# Recognizing a strand edge and a helix on RusA

An exposed β-strand edge offers backbone groups that need hydrogen-bond partners, while a helix presents mostly side chains, some greasy and some polar. The two lie side by side on the crossover junction endodeoxyribonuclease RusA from Pseudomonas sp. RIT 411, and a 94-residue minibinder had to accommodate both. All structures here were computed, and each outcome reflects a prediction about the interface rather than a measured affinity.

Target sequence: MTEILLPWPPSNNTYYRRVGAKTLISEKGRQYTRVVTQLCVVAKLARRDGRLQVVITACPPDRRQRDLDNMLKGLLDALTHGGAWIDDSQIDDLRIVRGPVTAGGTVSIQIEEISA

Starting binder: MKKLEKQYVLIIPDVTFESKKQMELLRELVKKNKFVDRVGLAKLSDEGFDYTVIIVFKKGISLEKAKKAEKEIRKLLKKFKKNLASAKYSILKN

Computed backbone of the complex, before any changes:
């Protein structure tokens, strides 16, 4: 089981940008992904080909109302790119929970392999 | 009854280096701090030398000691005209 705290991700609307009919990763999304990638490297995460349980605790930077999953797609994309797993299709149990307001914001990522 | 031991991680956004040589020198000097385990550098753009600096402190180092090390690291970087923005602490448990 691995736990790592990441910086507060950009919202999905900020992580991506539209160019005509296409949706691309924005500069802020790429910067976040590079930080997440390096965090995965320094955490020495080993890519696994097994089934995963992933628990995300979203601790927002302030008390403004936000949808719980407002940043989830971008966050999972960054983690996949960073090598937390091979493919997000490995995730059989995904939970996102609202955590306490934390200055600057953070997300806690817990990763565990599912037995059999 | 395996106990996961945490490591504090210091994240310093948006550090601009003047060259690759300066970046490598400063990374090595930061790694010499007795509380530092390893240093990661997340390049923010394809052009230039703008990085998020990621410092992992050794297992068992308290937050107080990590903050002391941060002050020492900031003094070192100030000698190279790096006035750092507010850094943020993260936690790693493996």
């Amino acid at each position: 089981m691995t736990e790592i705290l990441l910086p507060w991700p950009p919202s999905n609307n900020t992580y991506y940008r539209r160019v005509g009919a296409k949706t691309l990763i924005s500069e802020k999304g790429r910067q976040y992904t590079r930080v997440v990638t390096q965090l995965c490297v320094v955490a020495k995460l080993a890519r696994r080909d097994g089934r995963l349980q992933v628990v995300i605790t979203a601790c927002p930077p302030d008390r403004r109302q936000r949808d719980l999953d407002n940043m989830l797609k971008g966050l999972l994309d960054a983690l996949t790119h960073g090598g937390a797993w091979i493919d997000d299709s490995q995730i059989d149990d995904l939970r996102i929970v609202r955590g306490p307001v934390t200055a600057g914001g953070t997300v806690s990522i817990q990763i565990e392999e599912i037995s059999a | 009854m395996k106990k996961l031991e945490k490591q504090y991680v210091l994240i310093i956004p948006d550090v601009t280096f003047e060259s690759k040589k300066q970046m490598e020198l400063l990374r090595e000097l930061v790694k010499k701090n007795k509380f530092v385990d390893r240093v990661g550098l997340a390049k923010l753009s394809d052009e230039g030398f703008d990085y998020t600096v990621i410092i992992v402190f050794k297992k068992g180092i308290s937050l107080e000691k990590a903050k002391k090390a941060e002050k020492e690291i900031r003094k070192l970087l100030k000698k190279f005209k790096k006035n750092l923005a507010s850094a943020k602490y993260s936690i790693l448990k493996n």

The binder's fourth strand paired with the target's backbone at Glu3 and Leu5, and its sheet lay against the target's helix. In each round, a script made substitutions in the parent, the best design up to that point.

## Round 1: Ile54→Glu + Lys88→Leu

Binder Ile54, in the third strand, rested against target Gln38 and Leu39, while Lys88, in the fourth, hydrogen-bonded to the backbone of target Gly104 and Gly105. The pair was predicted to be severely damaging and was discarded. No reliable complex emerged. Burying a carboxylate beside a leucine would plausibly be costly, but the two effects could not be separated.

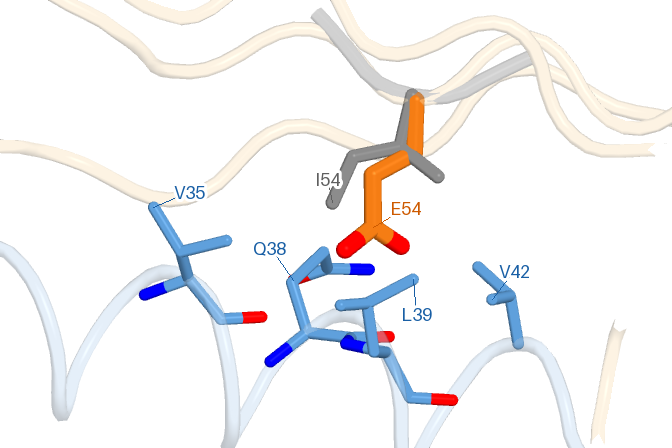
Ile54→Glu, overlaid on the parent's pose near Val35, Gln38, Leu39 and Val42, with the old side chain gray, the new one orange and target residues blue. Here and below, any dashes link polar atoms that lie close in one sampled model; some don't hold up in repeat predictions, and the text doesn't count them.

## Round 2: Leu41→Ile + Lys88→Leu

Binder Leu41, in the second strand, only grazed target Gln38, and Lys88 still reached the target's glycine backbone. The modelled interaction got far weaker, so the parent stayed. Again the binder could not be placed reliably. Suspicion fell on Leu88, common to both rounds, although it was never tested alone.

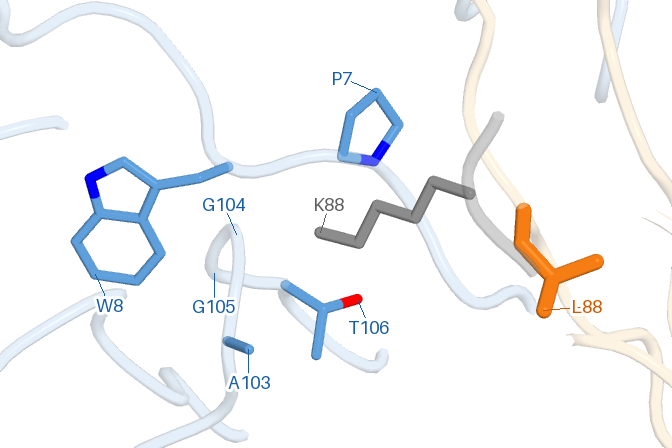
Lys88→Leu near target Pro7, Trp8 and the stretch from Ala103 to Thr106.

## Round 3: Lys93→Ser + Asn94→Gln

At the binder's C-terminus, Lys93 met target Glu3 through backbone pairing, packing and a salt bridge. Asn94 hydrogen-bonded to target Thr2 and the backbone of Ala43. These substitutions were predicted to strengthen binding, and the variant became the parent.

Ser93 kept only the backbone pairing, which suggested that the salt bridge was dispensable. Gln94 lay against Thr2 and bonded to the backbone of target Lys44 and Ala46. Its extra methylene may have brought that loop within reach, though either substitution could have supplied the gain.

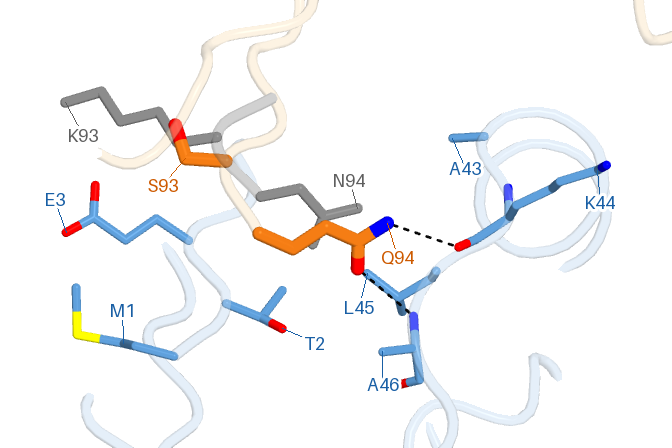
Lys93→Ser and Asn94→Gln with target Thr2, Glu3 and Ala43 through Ala46.

## Round 4: Lys43→Ala

Binder Lys43, in the second strand, made a backbone hydrogen bond to target Arg34. Alanine was predicted to weaken binding sharply and was not kept. The model gave no dependable pose. Since alanine has the same backbone groups, the contacts did not explain the loss.

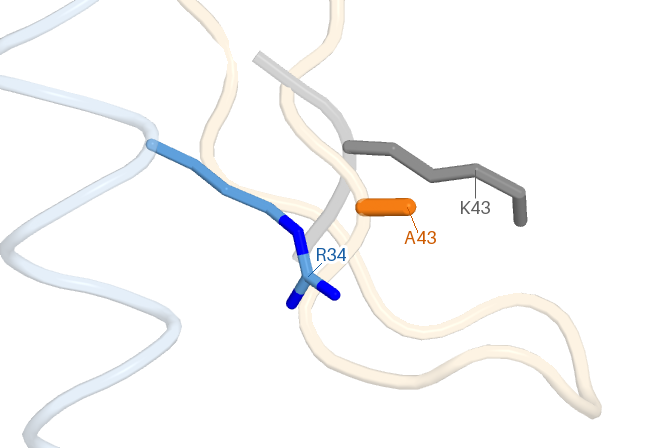
Lys43→Ala beside target Arg34.

## Round 5: Ile91→Trp + Ser93→His

Binder Ile91 and Ser93 paired with the backbone of target Leu5 and Glu3, respectively. The modelled interaction got weaker, and the parent was retained.

Both pairings survived, and Trp91 added packing against Glu3 and Leu5, but binder Lys88 lost its bond to target Gly104. The two rings may have shifted the strand, with neither clearly responsible.

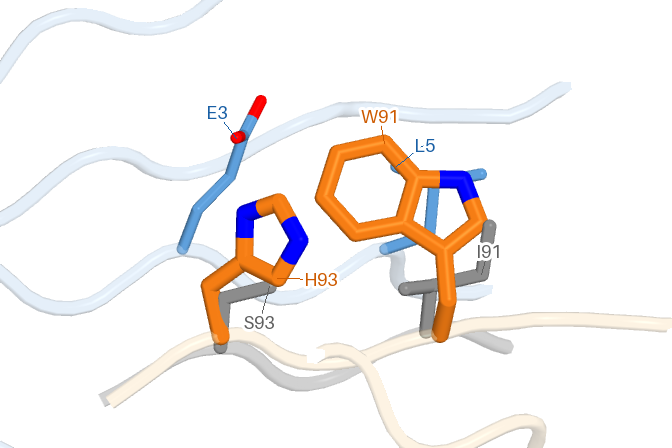
Ile91→Trp and Ser93→His opposite target Glu3 and Leu5.

## Round 6: Arg38→Trp + Val39→Leu + Leu92→Tyr

In the binder's second strand, Arg38 lay against target Val42 and the like-charged Lys44, and Val39 brushed Val42. Leu92, in the fourth, contacted target Ile4 and Ala43. Predicted to be highly damaging, the combination was dropped. With no trustworthy pose to inspect, crowding by three larger side chains was only a plausible guess.

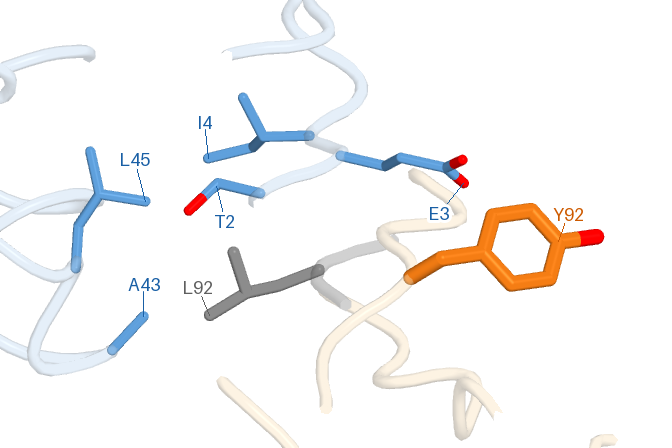
Leu92→Tyr, superimposed on the parent's pose, near target Ile4, Ala43 and Leu45.

## Round 7: Leu44→Met

From a binder loop, Leu44 made backbone hydrogen bonds to target Gln31 and Arg34. Methionine was predicted to be advantageous and was carried forward.

Met44 kept the Gln31 bond, gave up the one to Arg34, and packed against Gln31 and Val35. Because it was the only change, the gain was its own. An unbranched, flexible side chain probably settled along the helix more easily.

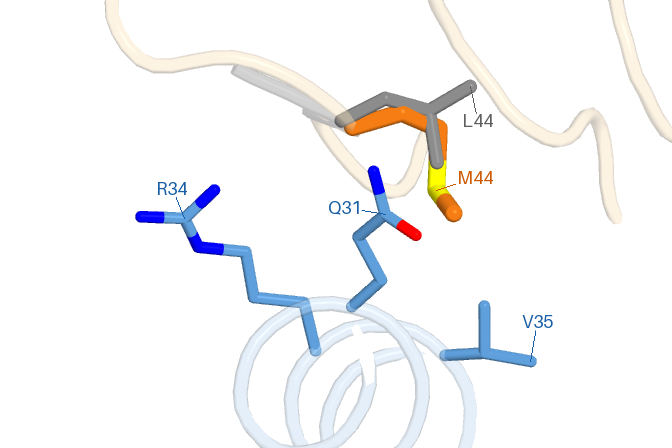
Leu44→Met with target Gln31, Arg34 and Val35.

## Round 8: Leu4→Tyr + Ser90→Asp + Ser93→Val

Binder Leu4, in a loop, touched target Met1. Ser90 lay against target Leu5 and hydrogen-bonded to its backbone, while Ser93 paired with Glu3. Predicted binding fell steeply, leaving the parent in place. No convincing complex formed. Aspartate may have put an unpaired charge against the strand edge, but the other substitutions could also have contributed.

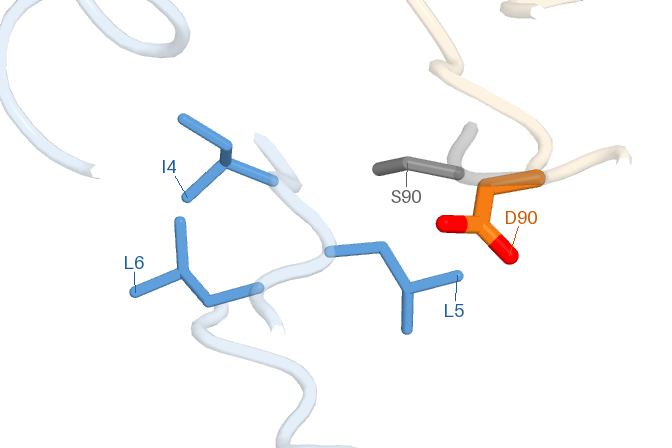
Ser90→Asp beside target Ile4, Leu5 and Leu6.

## Round 9: Ile54→Met + Leu92→Phe + Ser93→Asn

Binder Ile54 covered target Val35, Gln38 and Leu39, Leu92 met Ile4 and Ala43, and Ser93 paired with Glu3. The modelled interaction became much weaker, and the variant was set aside.

Locally, little looked amiss. Met54 kept the same partners, Phe92 also reached target Val42, and Asn93 added a hydrogen bond to Glu3. Elsewhere, however, binder Ile11 traded target Pro7 for Leu39, Arg38 left Val42, and Val56 left Ala43. As in round 6, a ring at position 92 may have displaced the sheet, though it was never isolated.

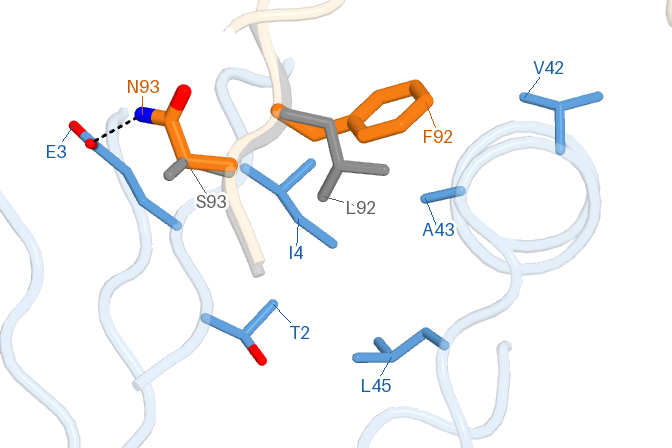
Leu92→Phe and Ser93→Asn with target Glu3, Ile4, Val42 and Ala43.

## Round 10: Met44→His

Binder Met44 rested on target Gln31 and Val35, with a backbone bond to Gln31. Histidine was predicted to weaken binding greatly, so methionine stayed.

His44 still touched Gln31, but lost Val35 and switched its backbone bond to Arg34. A rigid, polar ring seemed unable to supply the nonpolar contact that methionine had made.

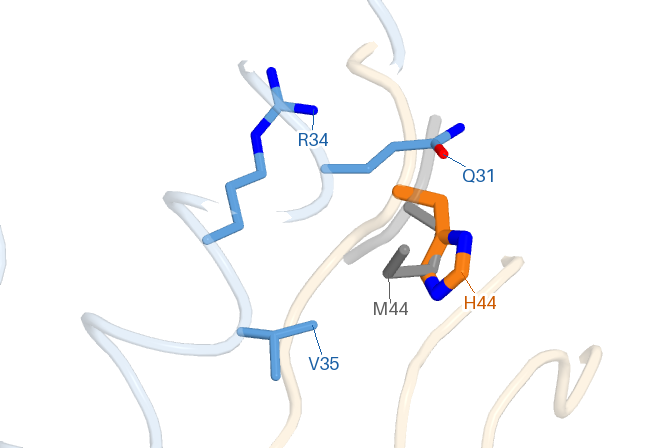
Met44→His against target Gln31, Arg34 and Val35.

## Round 11: Val56→Ala + Ile91→Tyr

Binder Val56, in the third strand, contacted target Val42 and Ala43. Ile91 packed against target Leu5 and paired with its backbone. The modelled interaction got stronger, making this the new parent.

Ala56 retained only Val42. Tyr91 preserved the Leu5 contacts while packing against Glu3 and hydrogen-bonding to it. Binder Val9 now reached target Leu39, Leu92 reached Leu45, and Asp46 gained a salt bridge with Arg30. The smaller alanine may have let the sheet settle, or tyrosine may have suited the partly polar strand surface. Either way, an aromatic residue could be accommodated at position 91.

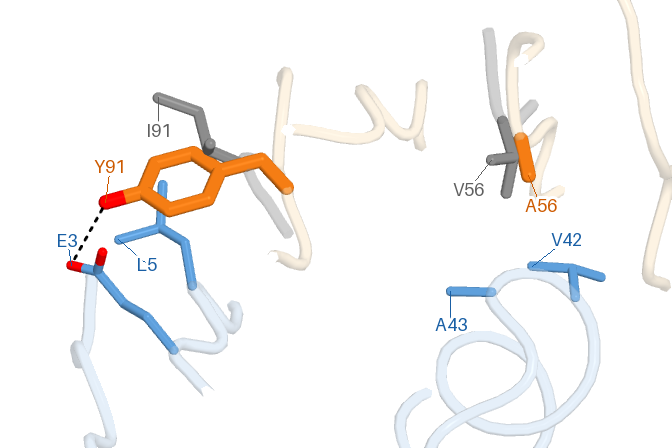
Val56→Ala and Ile91→Tyr with target Glu3, Leu5, Val42 and Ala43.

## Round 12: Tyr89→Met

Binder Tyr89, in the fourth strand, had only a glancing contact with target Leu5. Methionine was predicted to be tolerated but offered no clear gain and was not adopted. It was equally peripheral, which probably explained the indifference. The salt bridge from binder Asp46 to target Arg30 disappeared without evident cost.

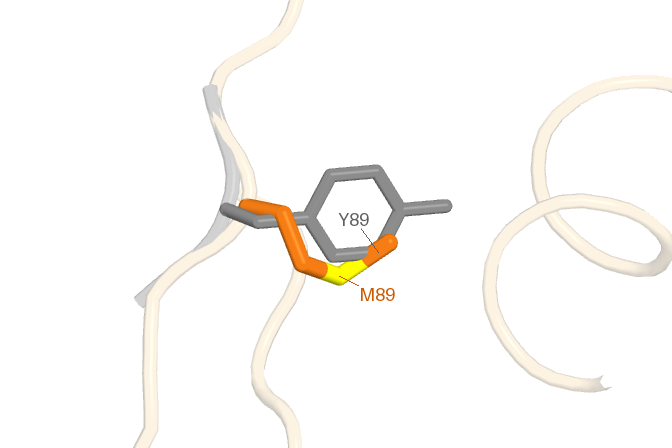
Tyr89→Met, with no target residue near enough to be drawn.

## Round 13: Arg38→Met + Gly40→Phe

Binder Arg38 lay against target Val42 and Lys44, while Gly40, also in the second strand, scarcely met Gln38 and Val42. The pair was predicted to be very damaging and was rejected.

Met38 kept only Val42, and Phe40 spread over target Gln38, Val41 and Val42. Meanwhile binder Leu41 lost its backbone bond to Gln38, and Ala42 came away from Val35 and Gln38. The ring probably propped the strand off the helix, although losing arginine may also have mattered. Any relief of charge repulsion did not compensate.

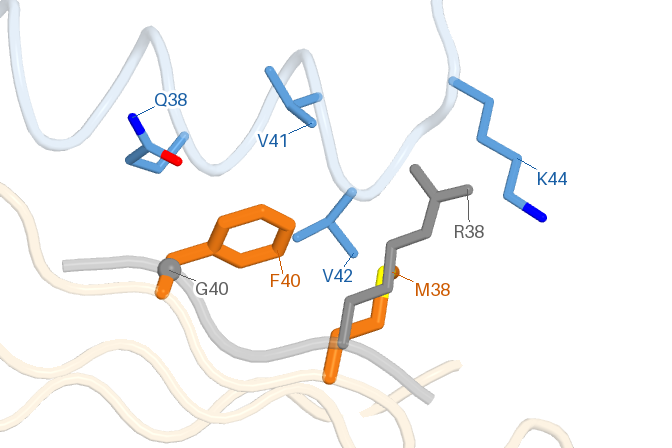
Arg38→Met and Gly40→Phe near target Gln38, Val41, Val42 and Lys44.

## Round 14: Met1→Ser + Lys88→Met + Leu92→Val

Binder Met1 had no persistent target contact. Lys88 bonded to the backbone of target Gly104 and Gly105, and Leu92 touched Ile4, Ala43 and Leu45. Together the substitutions were predicted to be advantageous, and all were kept.

Ser1 remained uninvolved. Met88 exchanged the hydrogen bonds for packing on target Leu5, Leu6 and Pro7. Val92 touched only Ala43, whose backbone gained a bond from binder Gln94. New nonpolar contact or reduced bulk could have explained the gain. Lysine was evidently replaceable, so its loss alone seemed insufficient to explain the first two rounds.

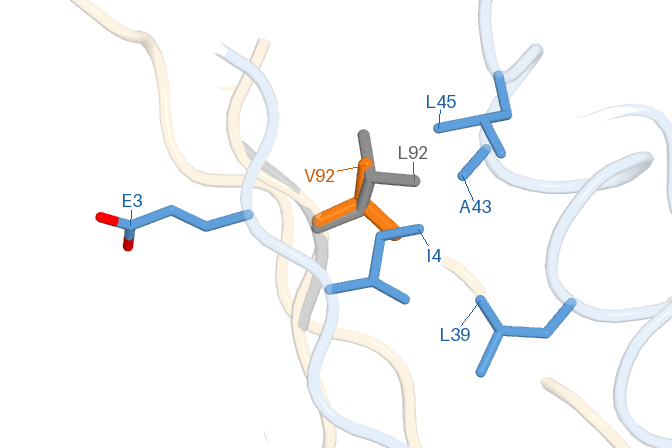
Leu92→Val near target Ile4, Leu39, Ala43 and Leu45.

## Round 15: Ser90→Ala

Binder Ser90 contacted target Leu5 and hydrogen-bonded to its backbone. The modelled interaction was essentially unchanged, and serine was retained. Ala90 only skimmed target Leu5 and Leu39, and binder Met88 lost contact with Leu5. The hydroxyl thus appeared optional, at least when the replacement was small and neutral.

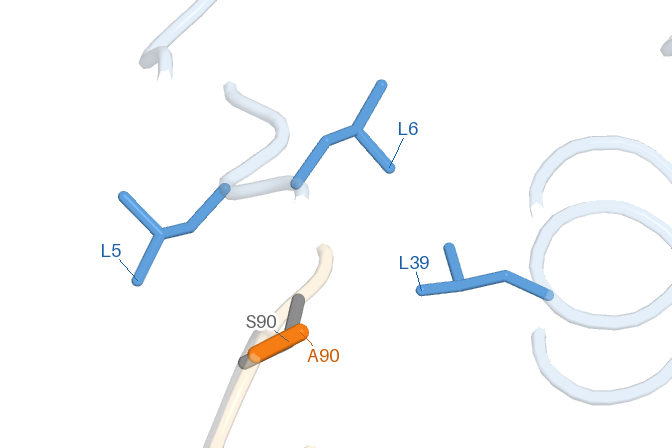
Ser90→Ala near target Leu5, Leu6 and Leu39.

## Round 16: Ile54→Val + Lys75→Ala

Binder Ile54 sat against target Val35, Gln38 and Leu39, whereas Lys75, in the binder's second helix, had no lasting target contact. These changes were predicted to be tolerated, without displacing the parent. Val54 lost Val35 but kept the other partners, and Ala75 stayed clear of the target. A shorter β-branched residue apparently covered enough of the helix.

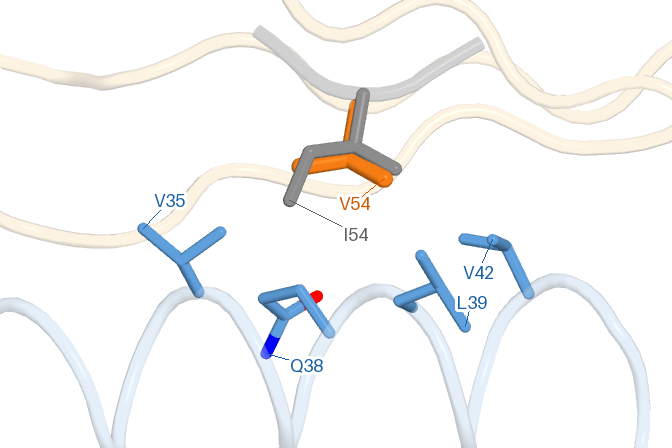
Ile54→Val facing target Val35, Gln38, Leu39 and Val42.

## The resulting design

The best design came from round 14 and was predicted to bind far more strongly than the start, with a confidently modelled interface. It carried Met1→Ser + Leu44→Met + Val56→Ala + Lys88→Met + Ile91→Tyr + Leu92→Val + Lys93→Ser + Asn94→Gln.

Final binder: SKKLEKQYVLIIPDVTFESKKQMELLRELVKKNKFVDRVGLAKMSDEGFDYTVIIAFKKGISLEKAKKAEKEIRKLLKKFKKNLASAMYSYVSQ

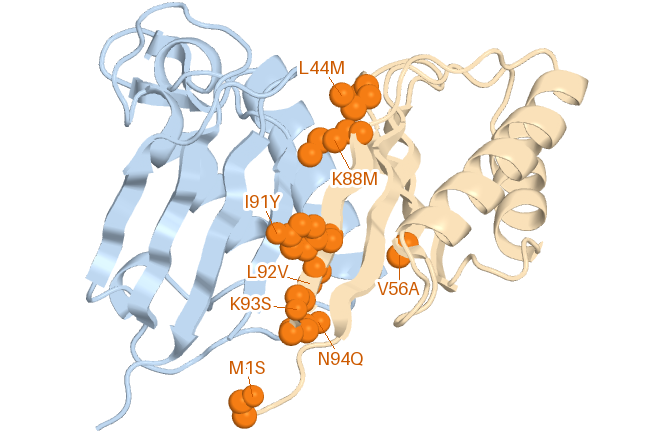
The final complex, with the target pale blue, the binder pale orange and side chains that differ from the start as orange spheres.

## What the predictions favor

Along the target's strand, the predictions favored backbone pairing from binder positions 91 and 93 to Leu5 and Glu3. The best arrangement had methionine at 88 against Leu5 through Pro7, a small neutral residue at 90, tyrosine at 91, serine at 93, and glutamine at 94 reaching the backbone of target Ala43, Lys44 and Ala46. Most of these choices were tested only in combination.

Against the target's helix, they favored compact nonpolar side chains: binder Ala42 at Val35 and Gln38, isoleucine or valine at 54 over Leu39, Ala56 at Val42, and Val92 at Ala43. The clearest individual preferences were methionine at 44, beside target Gln31, and lysine over alanine at 43. Binder Asp46 supplied a countercharge for target Arg30 and Arg34.

The predictions argued directly against alanine at binder position 43 and histidine at 44. More tentatively, they disfavored acids at 54 or 90, leucine at 88, and aromatic bulk at 40 or 92, where added contact could come at the expense of the sheet's fit against the helix.